Substitutions in a nanobody against a Solirubrobacter LprI domain protein

The target is a lysozyme inhibitor LprI N-terminal domain-containing protein from Solirubrobacter, possibly just one domain of it: MRWCALVLGLIVVGCGGPDREAFVREANTACRDRAAGQEALGALPTDELLDASTKLYEQELARLKALEPPEKDRAAHARWVRANAEVVEAWRRYAADADSRAARERVLVRFDRAAELAGELGLSQCDG

The starting binder is a nanobody of 112 residues: EVQLVESGGGLVQAGGSLRLSCVASGIIDPKSIRAWYRQPPGNERDWVATIAVSGTNYADSVKGRFTVSRDNAKNTLYLQMNSLEPEDTATYYCWDLNELIWGQGTLVTVSS

Co-folded model of the target and the binder:
């Protein structure tokens, strides 16, 4: 039986604290929206394209930071957010020097780490 | 590992036409934004054309002469080059946004 936090004087407070279903849904929505935004990018010159993509990753990161995980997932969520911040940083460096194989590789390594952590959290829209 | 392989380069006379292909190996997102670049001998790599789901865009120097297209069933990106000029002489590369990969290049030489 779930009920809102103590109902004192018929004041209804939102039911319970953050639950895992809401956390997973909101995280997957953030990742799906970023992917959809990337698909919707126009045929831009590459520097503009990479800059627009950077903003999508920054917007995603802000949404991931704002998520409220259940207590048991708080540490994993914090690691995942840090990994996504590293993706954003690596992407910005790649966007500044798209011919660099080293910059490309740093982006790919950071993507892999972020995807691995998303998978450990069960976030199917964020792990690939 | 996904790879991009360009083909179709060669020697052509000014005013001629050539079609380049870029075949992707492995599983690649058919909606990914892709682009053509070129590197003239002794110069930096220059953007040529981009294709996205929403449309195409071209560098001013090739507008009206070059057309980018793709066949998702064949995992292939194309660049149709018409009215070729000696200034179009370059190694042509394809690039994919989602995979962040470049092809190995195909040389186009336009003789006067």
């Amino acid at each position: 039986m779930r009920w809102c936090a103590l109902v004192l004087g018929l004041i209804v407070v939102g039911c319970g604290g953050p639950d895992r279903e809401a956390f997973v849904r909101e995280a997957n929505t953030a990742c799906r929206d970023r992917a959809a935004g990337q698909e919707a990018l126009g045929a831009l010159p590459t520097d503009e394209l990479l800059d627009a993509s950077t903003k999508l990753y920054e917007q995603e990161l802000a949404r991931l930071k704002a998520l409220e995980p259940p207590e048991k997932d708080r540490a994993a969520h914090a690691r995942w957010v840090r990994a996504n911040a590293e993706v954003v940083e690596a992407w910005r460096r790649y966007a500044a020097d798209a011919d660099s194989r080293a910059a490309r590789e740093r982006v790919l390594v950071r993507f892999d780490r972020a995807a691995e952590l998303a998978g450990e959290l069960g976030l199917s829209q964020c792990d690939g | 590992e996904v790879q991009l392989v360009e083909s179709g380069g060669g020697l052509v006379q000014a005013g001629g036409s050539l079609r380049l292909s870029c075949v992707a190996s492995g599983i690649i997102d058919p909606k990914s934004i892709r682009a053509w670049y070129r590197q003239p001998p002794g110069n930096e790599r220059d953007w040529v054309a981009t294709i996205a789901v929403s449309g195409t865009n071209y560098a001013d120097s090739v507008k009206g002469r070059f057309t980018v297209s793709r066949d998702n069933a064949k995992n292939t990106l194309y660049l149709q080059m018409n009215s070729l000029e000696p200034e179009d002489t370059a190694t042509y590369y394809c690039w994919d946004l989602n995979e962040l990969i470049w092809g190995q290049g195909t040389l186009v030489t336009v003789s006067s």

The site on the target includes a loop from L41 to P45, the helix after it bearing T46, L49 and L50, and a later stretch containing W91, Y94, D99 and R104. Residues are numbered sequentially along each chain, with no antibody numbering scheme. All structures and outcomes here are computed predictions, untested by experiment. Every substitution is in the binder, and each mutant is made from, and compared with, the best design so far.

1. Would T50D with T56M be considered an affinity-maturing change? No, it is predicted to erode affinity severely. In CDR2, T50 rests against target A43 and L44 and hydrogen-bonds to the L44 backbone, while T56 only grazes A43. The mutant has no reliably modelled binding position. A negative charge may sit poorly against this uncharged loop, but the two substitutions cannot be judged separately.

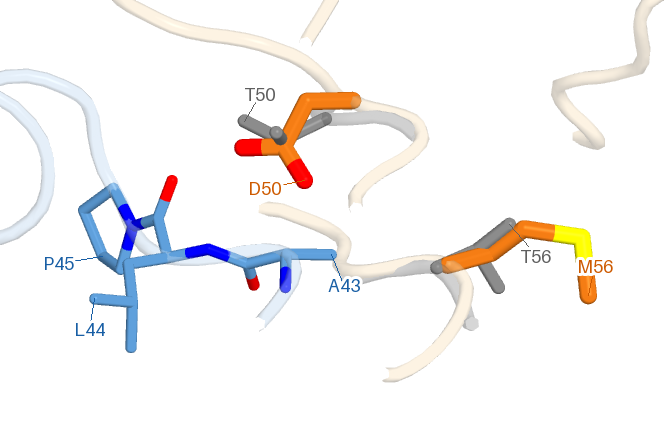
T50D and T56M beside target A43, L44 and P45, with old side chains in gray, new ones in orange and target residues in blue. The close-ups each come from a single predicted structure, whose polar contacts are dashed; the description keeps to bonds found in a majority of the models.

2. Does G55L reduce binding to the target? Yes, it is predicted to reduce it. G55 in CDR2 hardly meets target A43, and with leucine the binder cannot be placed with confidence. Glycine allows backbone angles that other residues resist, so the cost may lie in the shape of the CDR2 turn.

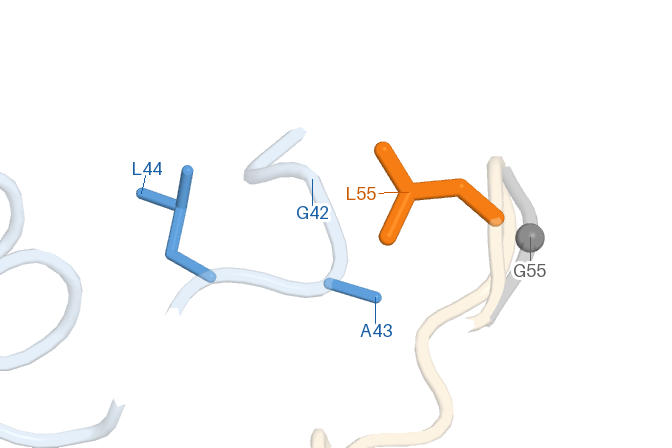
G55L near target G42, A43 and L44.

3. Could you tell me whether A35D with T56I improves affinity for the target? No, predicted affinity drops steeply. A35 in CDR1 brushes target T46, T56 brushes target A43, and the mutant's docking is uncertain. Aspartate may be hard to accommodate where a small nonpolar group sat, though the isoleucine could also contribute.

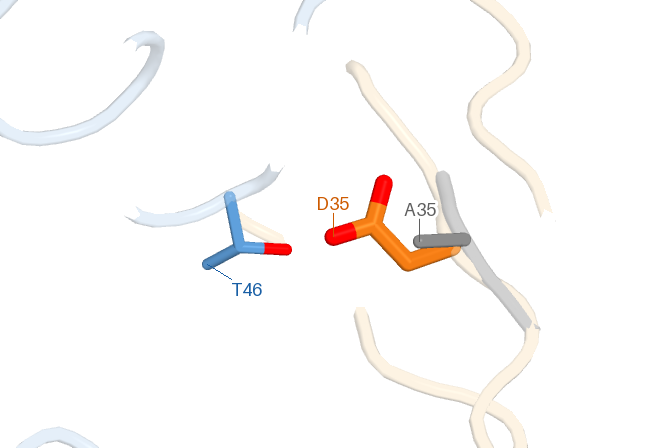
A35D next to target T46.

4. How would binding shift if the binder took on I33T and L100I? It would likely weaken. I33 in CDR1 lies against target L41 and L49. L100 in CDR3 nestles among target W91, Y94, R104 and V107, with a backbone hydrogen bond to R104. No dependable complex emerges for the mutant. Threonine offers less nonpolar surface and isoleucine branches closer to the backbone, so either could spoil a hydrophobic fit.

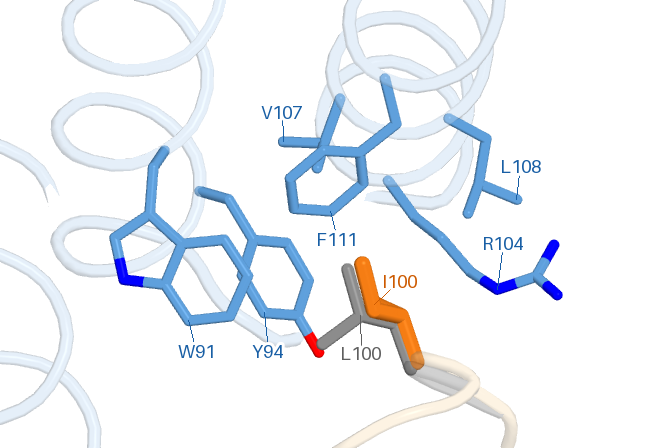
L100I among target W91, Y94, R104 and V107.

5. Does the A52Q mutant represent an improvement in binding? No, it is a large predicted regression. The methyl group of A52 in CDR2 sits against target G42 and A43, and glutamine leaves the binding position unresolved. The two loops probably approach too closely here to admit a long side chain.

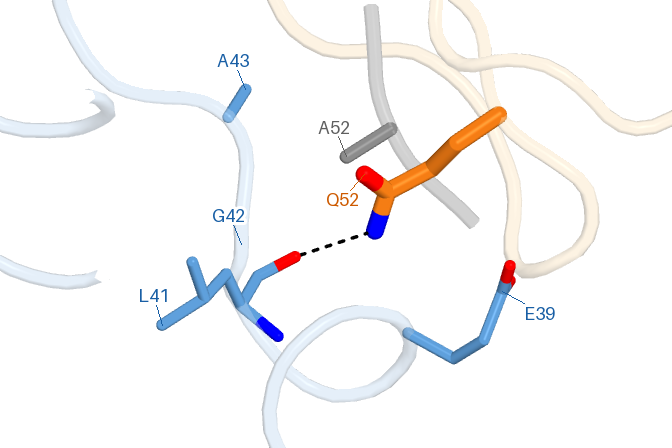
A52Q beside target E39, L41, G42 and A43.

6. If you tried D29T in the binder, what outcome would you anticipate? A decline in predicted binding. D29 in CDR1 lies near target E39, and removing one of two neighbouring negative charges might seem helpful. Yet the mutant gives no trustworthy complex, a result the contacts do not explain.

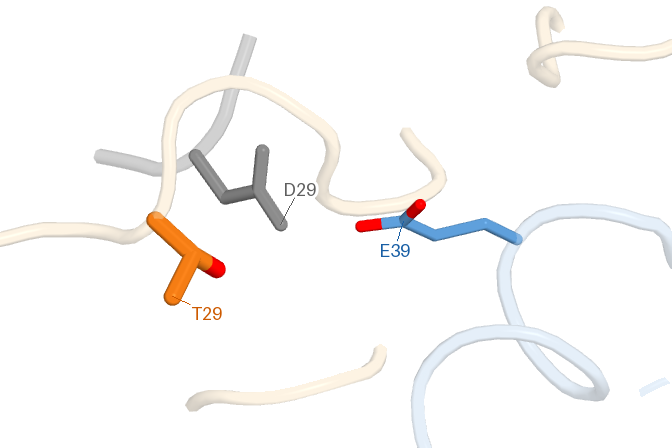
D29T near target E39.

7. Would A52F with T56V be considered an affinity-maturing change? No, modelled affinity erodes. An aromatic ring replaces the methyl group facing target G42 and A43, and valine replaces a threonine that scarcely reaches A43. The mutant cannot be positioned reliably. Crowding at 52 is plausible, but this pair costs less than A52Q alone, so size is unlikely to be the whole explanation.

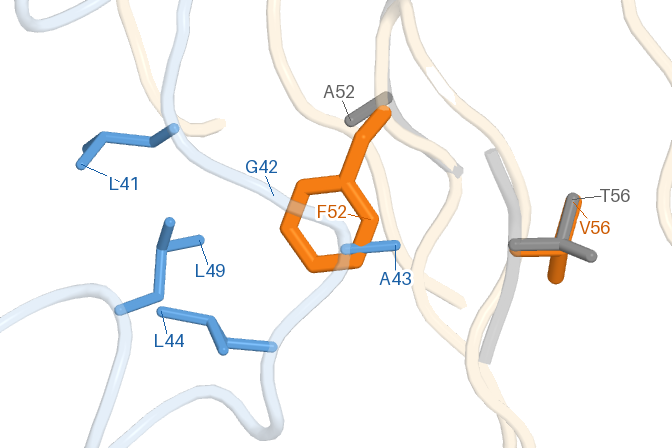
A52F and T56V alongside target L41, G42, A43 and L44.

8. Does S54W reduce binding to the target? Yes, the prediction is a sharp reduction. S54 in CDR2 skims target L41, G42 and A43, and no convincing complex forms with tryptophan. Light contact need not mean spare room: the large indole ring may have nowhere to go beside this loop.

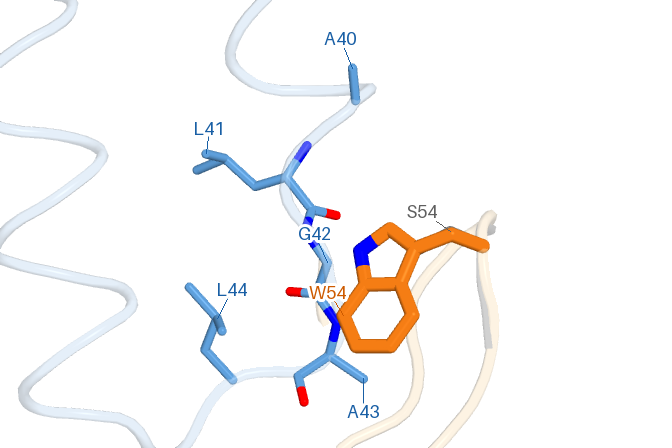
S54W beside the target segment from A40 to L44.

9. Could you tell me whether T56L improves affinity for the target? No, predicted affinity is about steady. Leucine grazes target A43 just as threonine does, so its extra nonpolar surface appears to go unused. This tolerance hints that the partner substitutions caused the earlier losses involving position 56, although those mutants carry different residues there. The starting binder remains the best design so far.

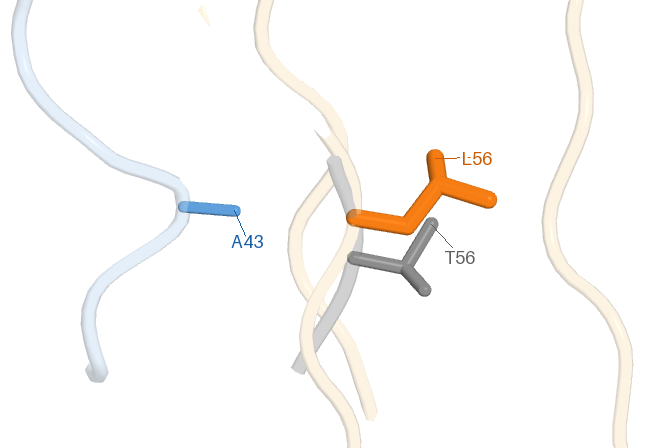
T56L near target A43.

10. How would binding shift if the binder took on L97F? It would probably strengthen a great deal. In CDR3, L97 rests only on target W91, whereas phenylalanine also reaches target L41 and L49. The broader ring seems to span a hydrophobic patch that leucine only partly covers. The gain comes even though binder K31 loses its salt bridge to target E39 and binder L100 loses its packing against target V107. L97F is carried forward into the best design so far.

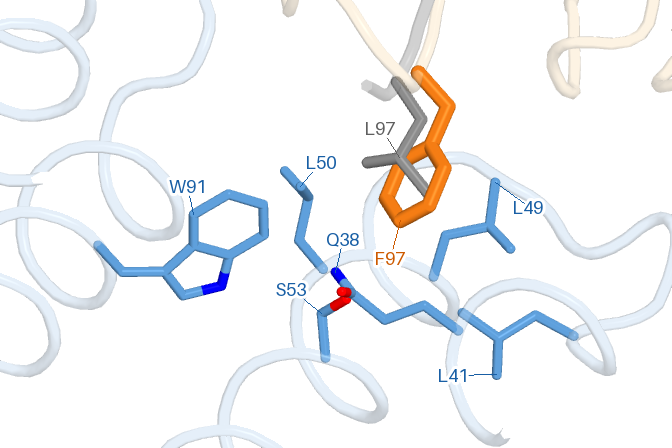
L97F among target L41, L49, L50, S53 and W91.

11. Does the mutant with W95F and I101W represent an improvement in binding? No, it is a major predicted regression. W95 in CDR3 covers target T46, L49 and L50 and hydrogen-bonds to Y94, while I101 only just reaches target R104. The mutant's placement is uncertain. Phenylalanine is smaller than tryptophan and lacks its ring NH donor, which could account for the loss, but added bulk at 101 might matter too.

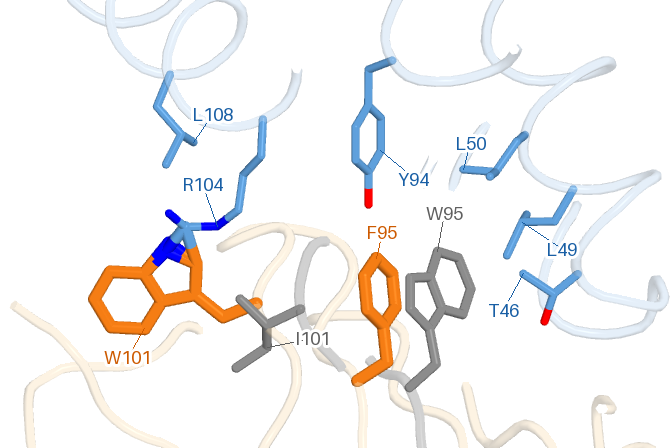
W95F and I101W with target T46, L49, L50, Y94 and R104.

12. If you tried A35V with L100Y, what outcome would you anticipate? A decline in modelled binding. Beforehand, A35 brushes target T46, and L100 sits against target W91, Y94 and R104, making backbone hydrogen bonds to the last two. The mutant docks differently, with V35 on target A40 and Y100 on target L56, Q59 and R63. One or both larger side chains may fit the original arrangement poorly.

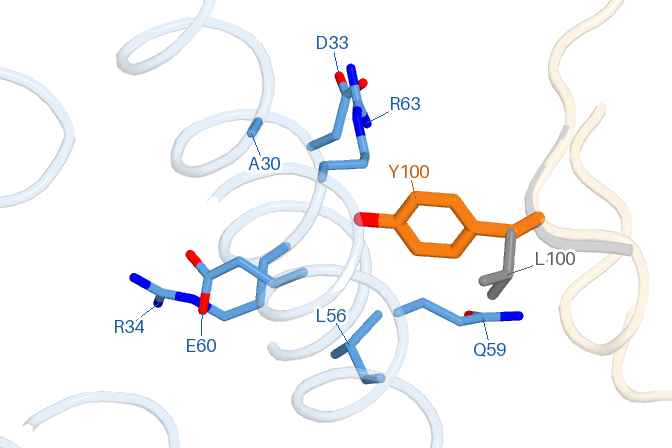
L100Y with target L56, Q59, E60 and R63.

13. Would A52I with N57I be considered an affinity-maturing change? No, predicted affinity erodes badly. A52 lies against target G42 and A43, and N57, also in CDR2, touches A43 and hydrogen-bonds to its backbone. The mutant has no credible docked position. Isoleucine could crowd the loop at 52 and cannot make a side-chain hydrogen bond at 57, so either substitution may be responsible.

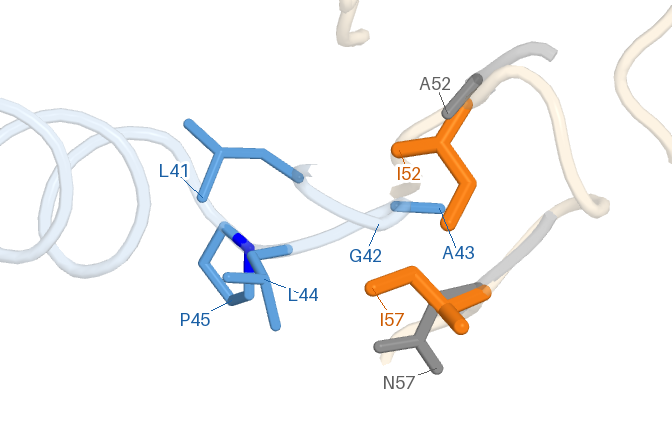
A52I and N57I along the target loop from L41 to P45.

14. Does T50M with I101R reduce binding to the target? Yes, it greatly reduces predicted binding. The binder adopts another orientation, in which M50 lies against target A40, L41 and L44 without the hydrogen bond T50 makes to the L44 backbone. R101 finds no lasting contact, where I101 grazes target R104. Losing the threonine hydroxyl and bringing a positive charge toward R104 are both possible causes.

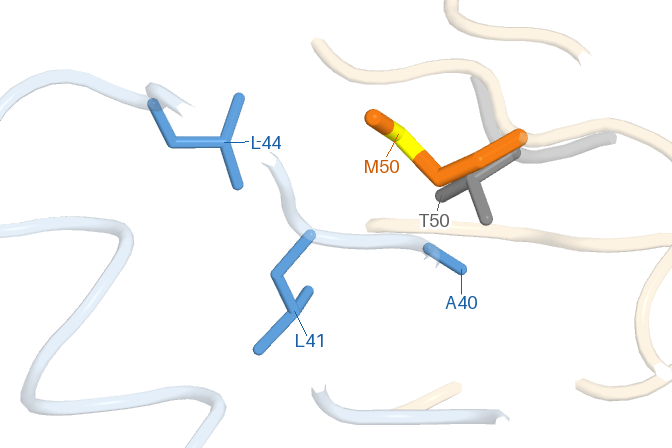
T50M with target A40, L41 and L44.

15. Could you tell me whether N57S improves affinity for the target? No, computed affinity falls a long way. N57 both contacts target A43 and hydrogen-bonds to its backbone, and with serine the complex is no longer well defined. Serine is polar too, but probably too short to do the same job. As a lone substitution, this points to the asparagine itself as important.

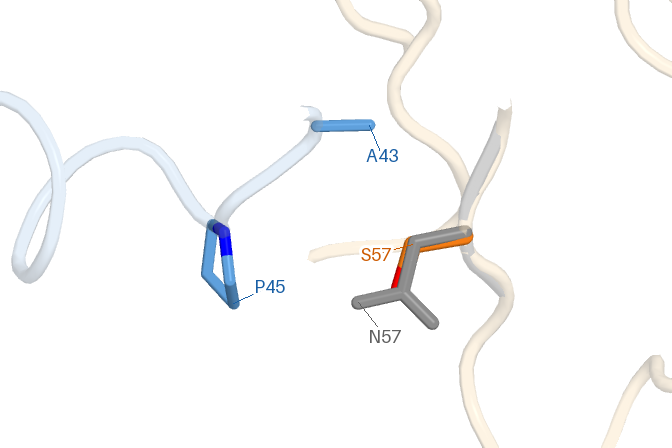
N57S near target A43 and P45.

16. How would binding shift if the binder took on I51T and S54T? It would probably strengthen. Both CDR2 positions stay in light contact before and after, 51 with target A43 and 54 with target L41, G42 and A43. Elsewhere, binder F97 gains packing on target L50 and binder L100 regains target V107, while binder A52 loses its packing on target G42. The binder may be settling a little differently, but the local contacts do not explain the gain, and neither threonine can be credited alone. Both join L97F in the best design so far.

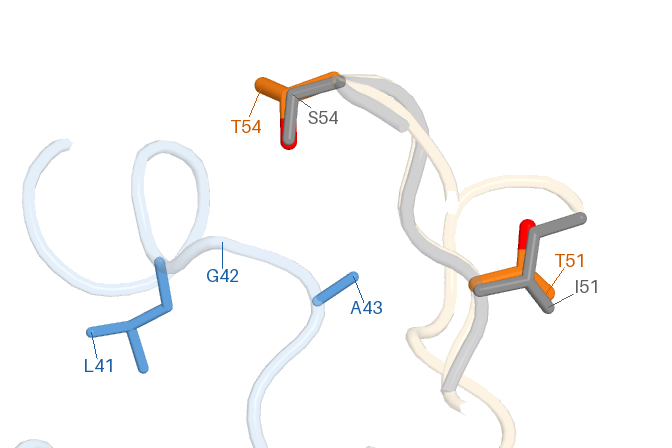
S54T and I51T beside target L41, G42 and A43.

17. Does the A52L mutant represent an improvement in binding? No, it is a steep predicted regression. A52 now rests on target A43 alone, yet leucine still leaves the binder without a dependable position. Since polar glutamine and nonpolar leucine each do harm by themselves, the likely requirement here is a small side chain.

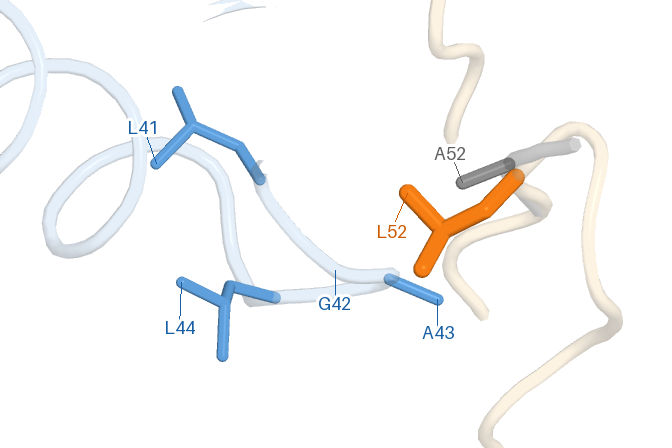
A52L against target L41, G42, A43 and L44.

18. If you tried I33T with F97L, what outcome would you anticipate? A decline in predicted binding. I33 packs against target L41 and L49, whereas threonine only skims G42 and L49. F97 contacts target L41, L50, S53 and W91, whereas leucine merely brushes L50. Binder W95 also loses its packing on target L49, though binder A52 regains target G42. Thinner hydrophobic coverage is the likely cause. That agrees with the earlier gain from L97F, but leaves the share due to I33T unknown.

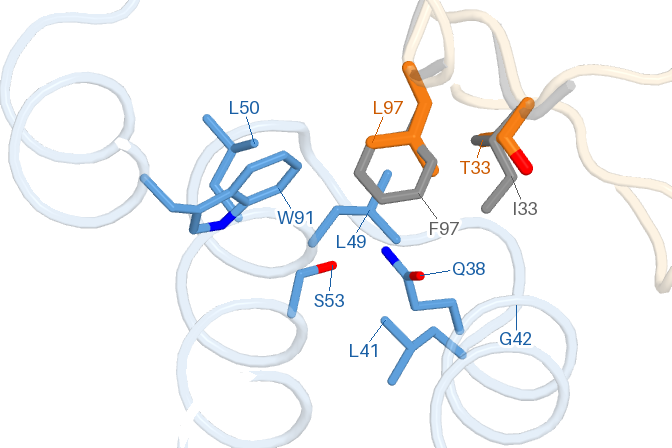
F97L and I33T with target L41, G42, L49, L50, S53 and W91.

19. Would W95N with I101Q be considered an affinity-maturing change? No, it is expected to erode affinity heavily. W95 lies across target T46, L49 and L50 and hydrogen-bonds to Y94, and I101 packs against target R104. The mutant cannot be docked with confidence. Both amides give up nonpolar surface, and asparagine is probably too short to stand in for the indole, though neither substitution is tried alone.

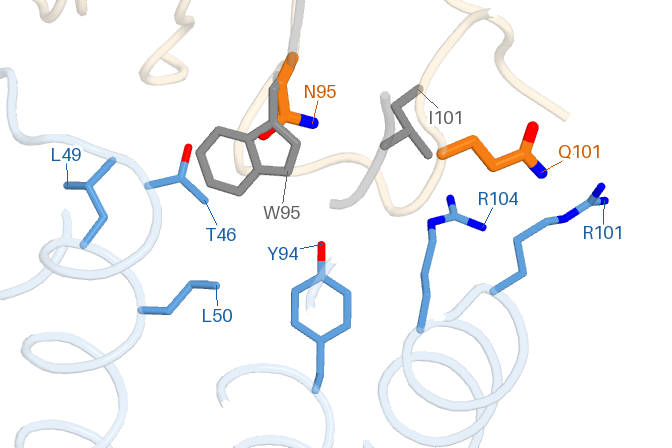
W95N and I101Q with target T46, L49, L50, Y94 and R104.

The best design overall is mutant 16, which carries I51T, S54T and L97F. It has a confidently modelled interface and is predicted to bind far better than the starting nanobody. Its sequence is: EVQLVESGGGLVQAGGSLRLSCVASGIIDPKSIRAWYRQPPGNERDWVATTAVTGTNYADSVKGRFTVSRDNAKNTLYLQMNSLEPEDTATYYCWDFNELIWGQGTLVTVSS

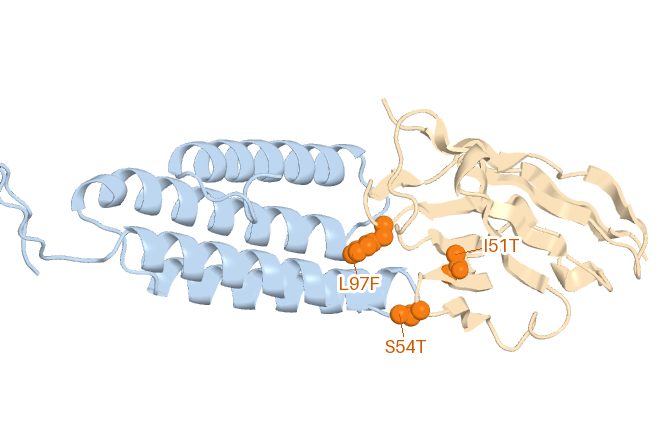
The whole final complex, with the target in pale blue, the binder in pale orange and the side chains that differ from the start as orange spheres.

Against this target, the predictions favor broad hydrophobic coverage of its L41, L49, L50, W91 and Y94. The clearest evidence is for phenylalanine over leucine at binder position 97. Binder I33, W95, L100 and I101 complete the packing, with W95 and the L100 backbone adding hydrogen bonds. These four appear worth keeping, although each is replaced only in paired substitutions.

Along the target loop from L41 to P45, the predictions favor compact side chains and hydrogen bonds to the backbone. That means binder alanine at 52, asparagine at 57, glycine at 55 and probably threonine at 50. Threonines at 51 and 54 help as a pair, and 56 accepts leucine without benefit. The binder's framework also takes part, though these positions are never varied: Y37 hydrogen-bonds to target T46, W47 rests on target P45, R45 forms a salt bridge with target D99, and W102 hydrogen-bonds to target A98 and D99.

The predictions argue against enlarging binder position 52, placing bulky residues at 54 or 55, shortening N57 or thinning the hydrophobic contacts. They also caution against removing a charge just because it looks repulsive, as with binder D29.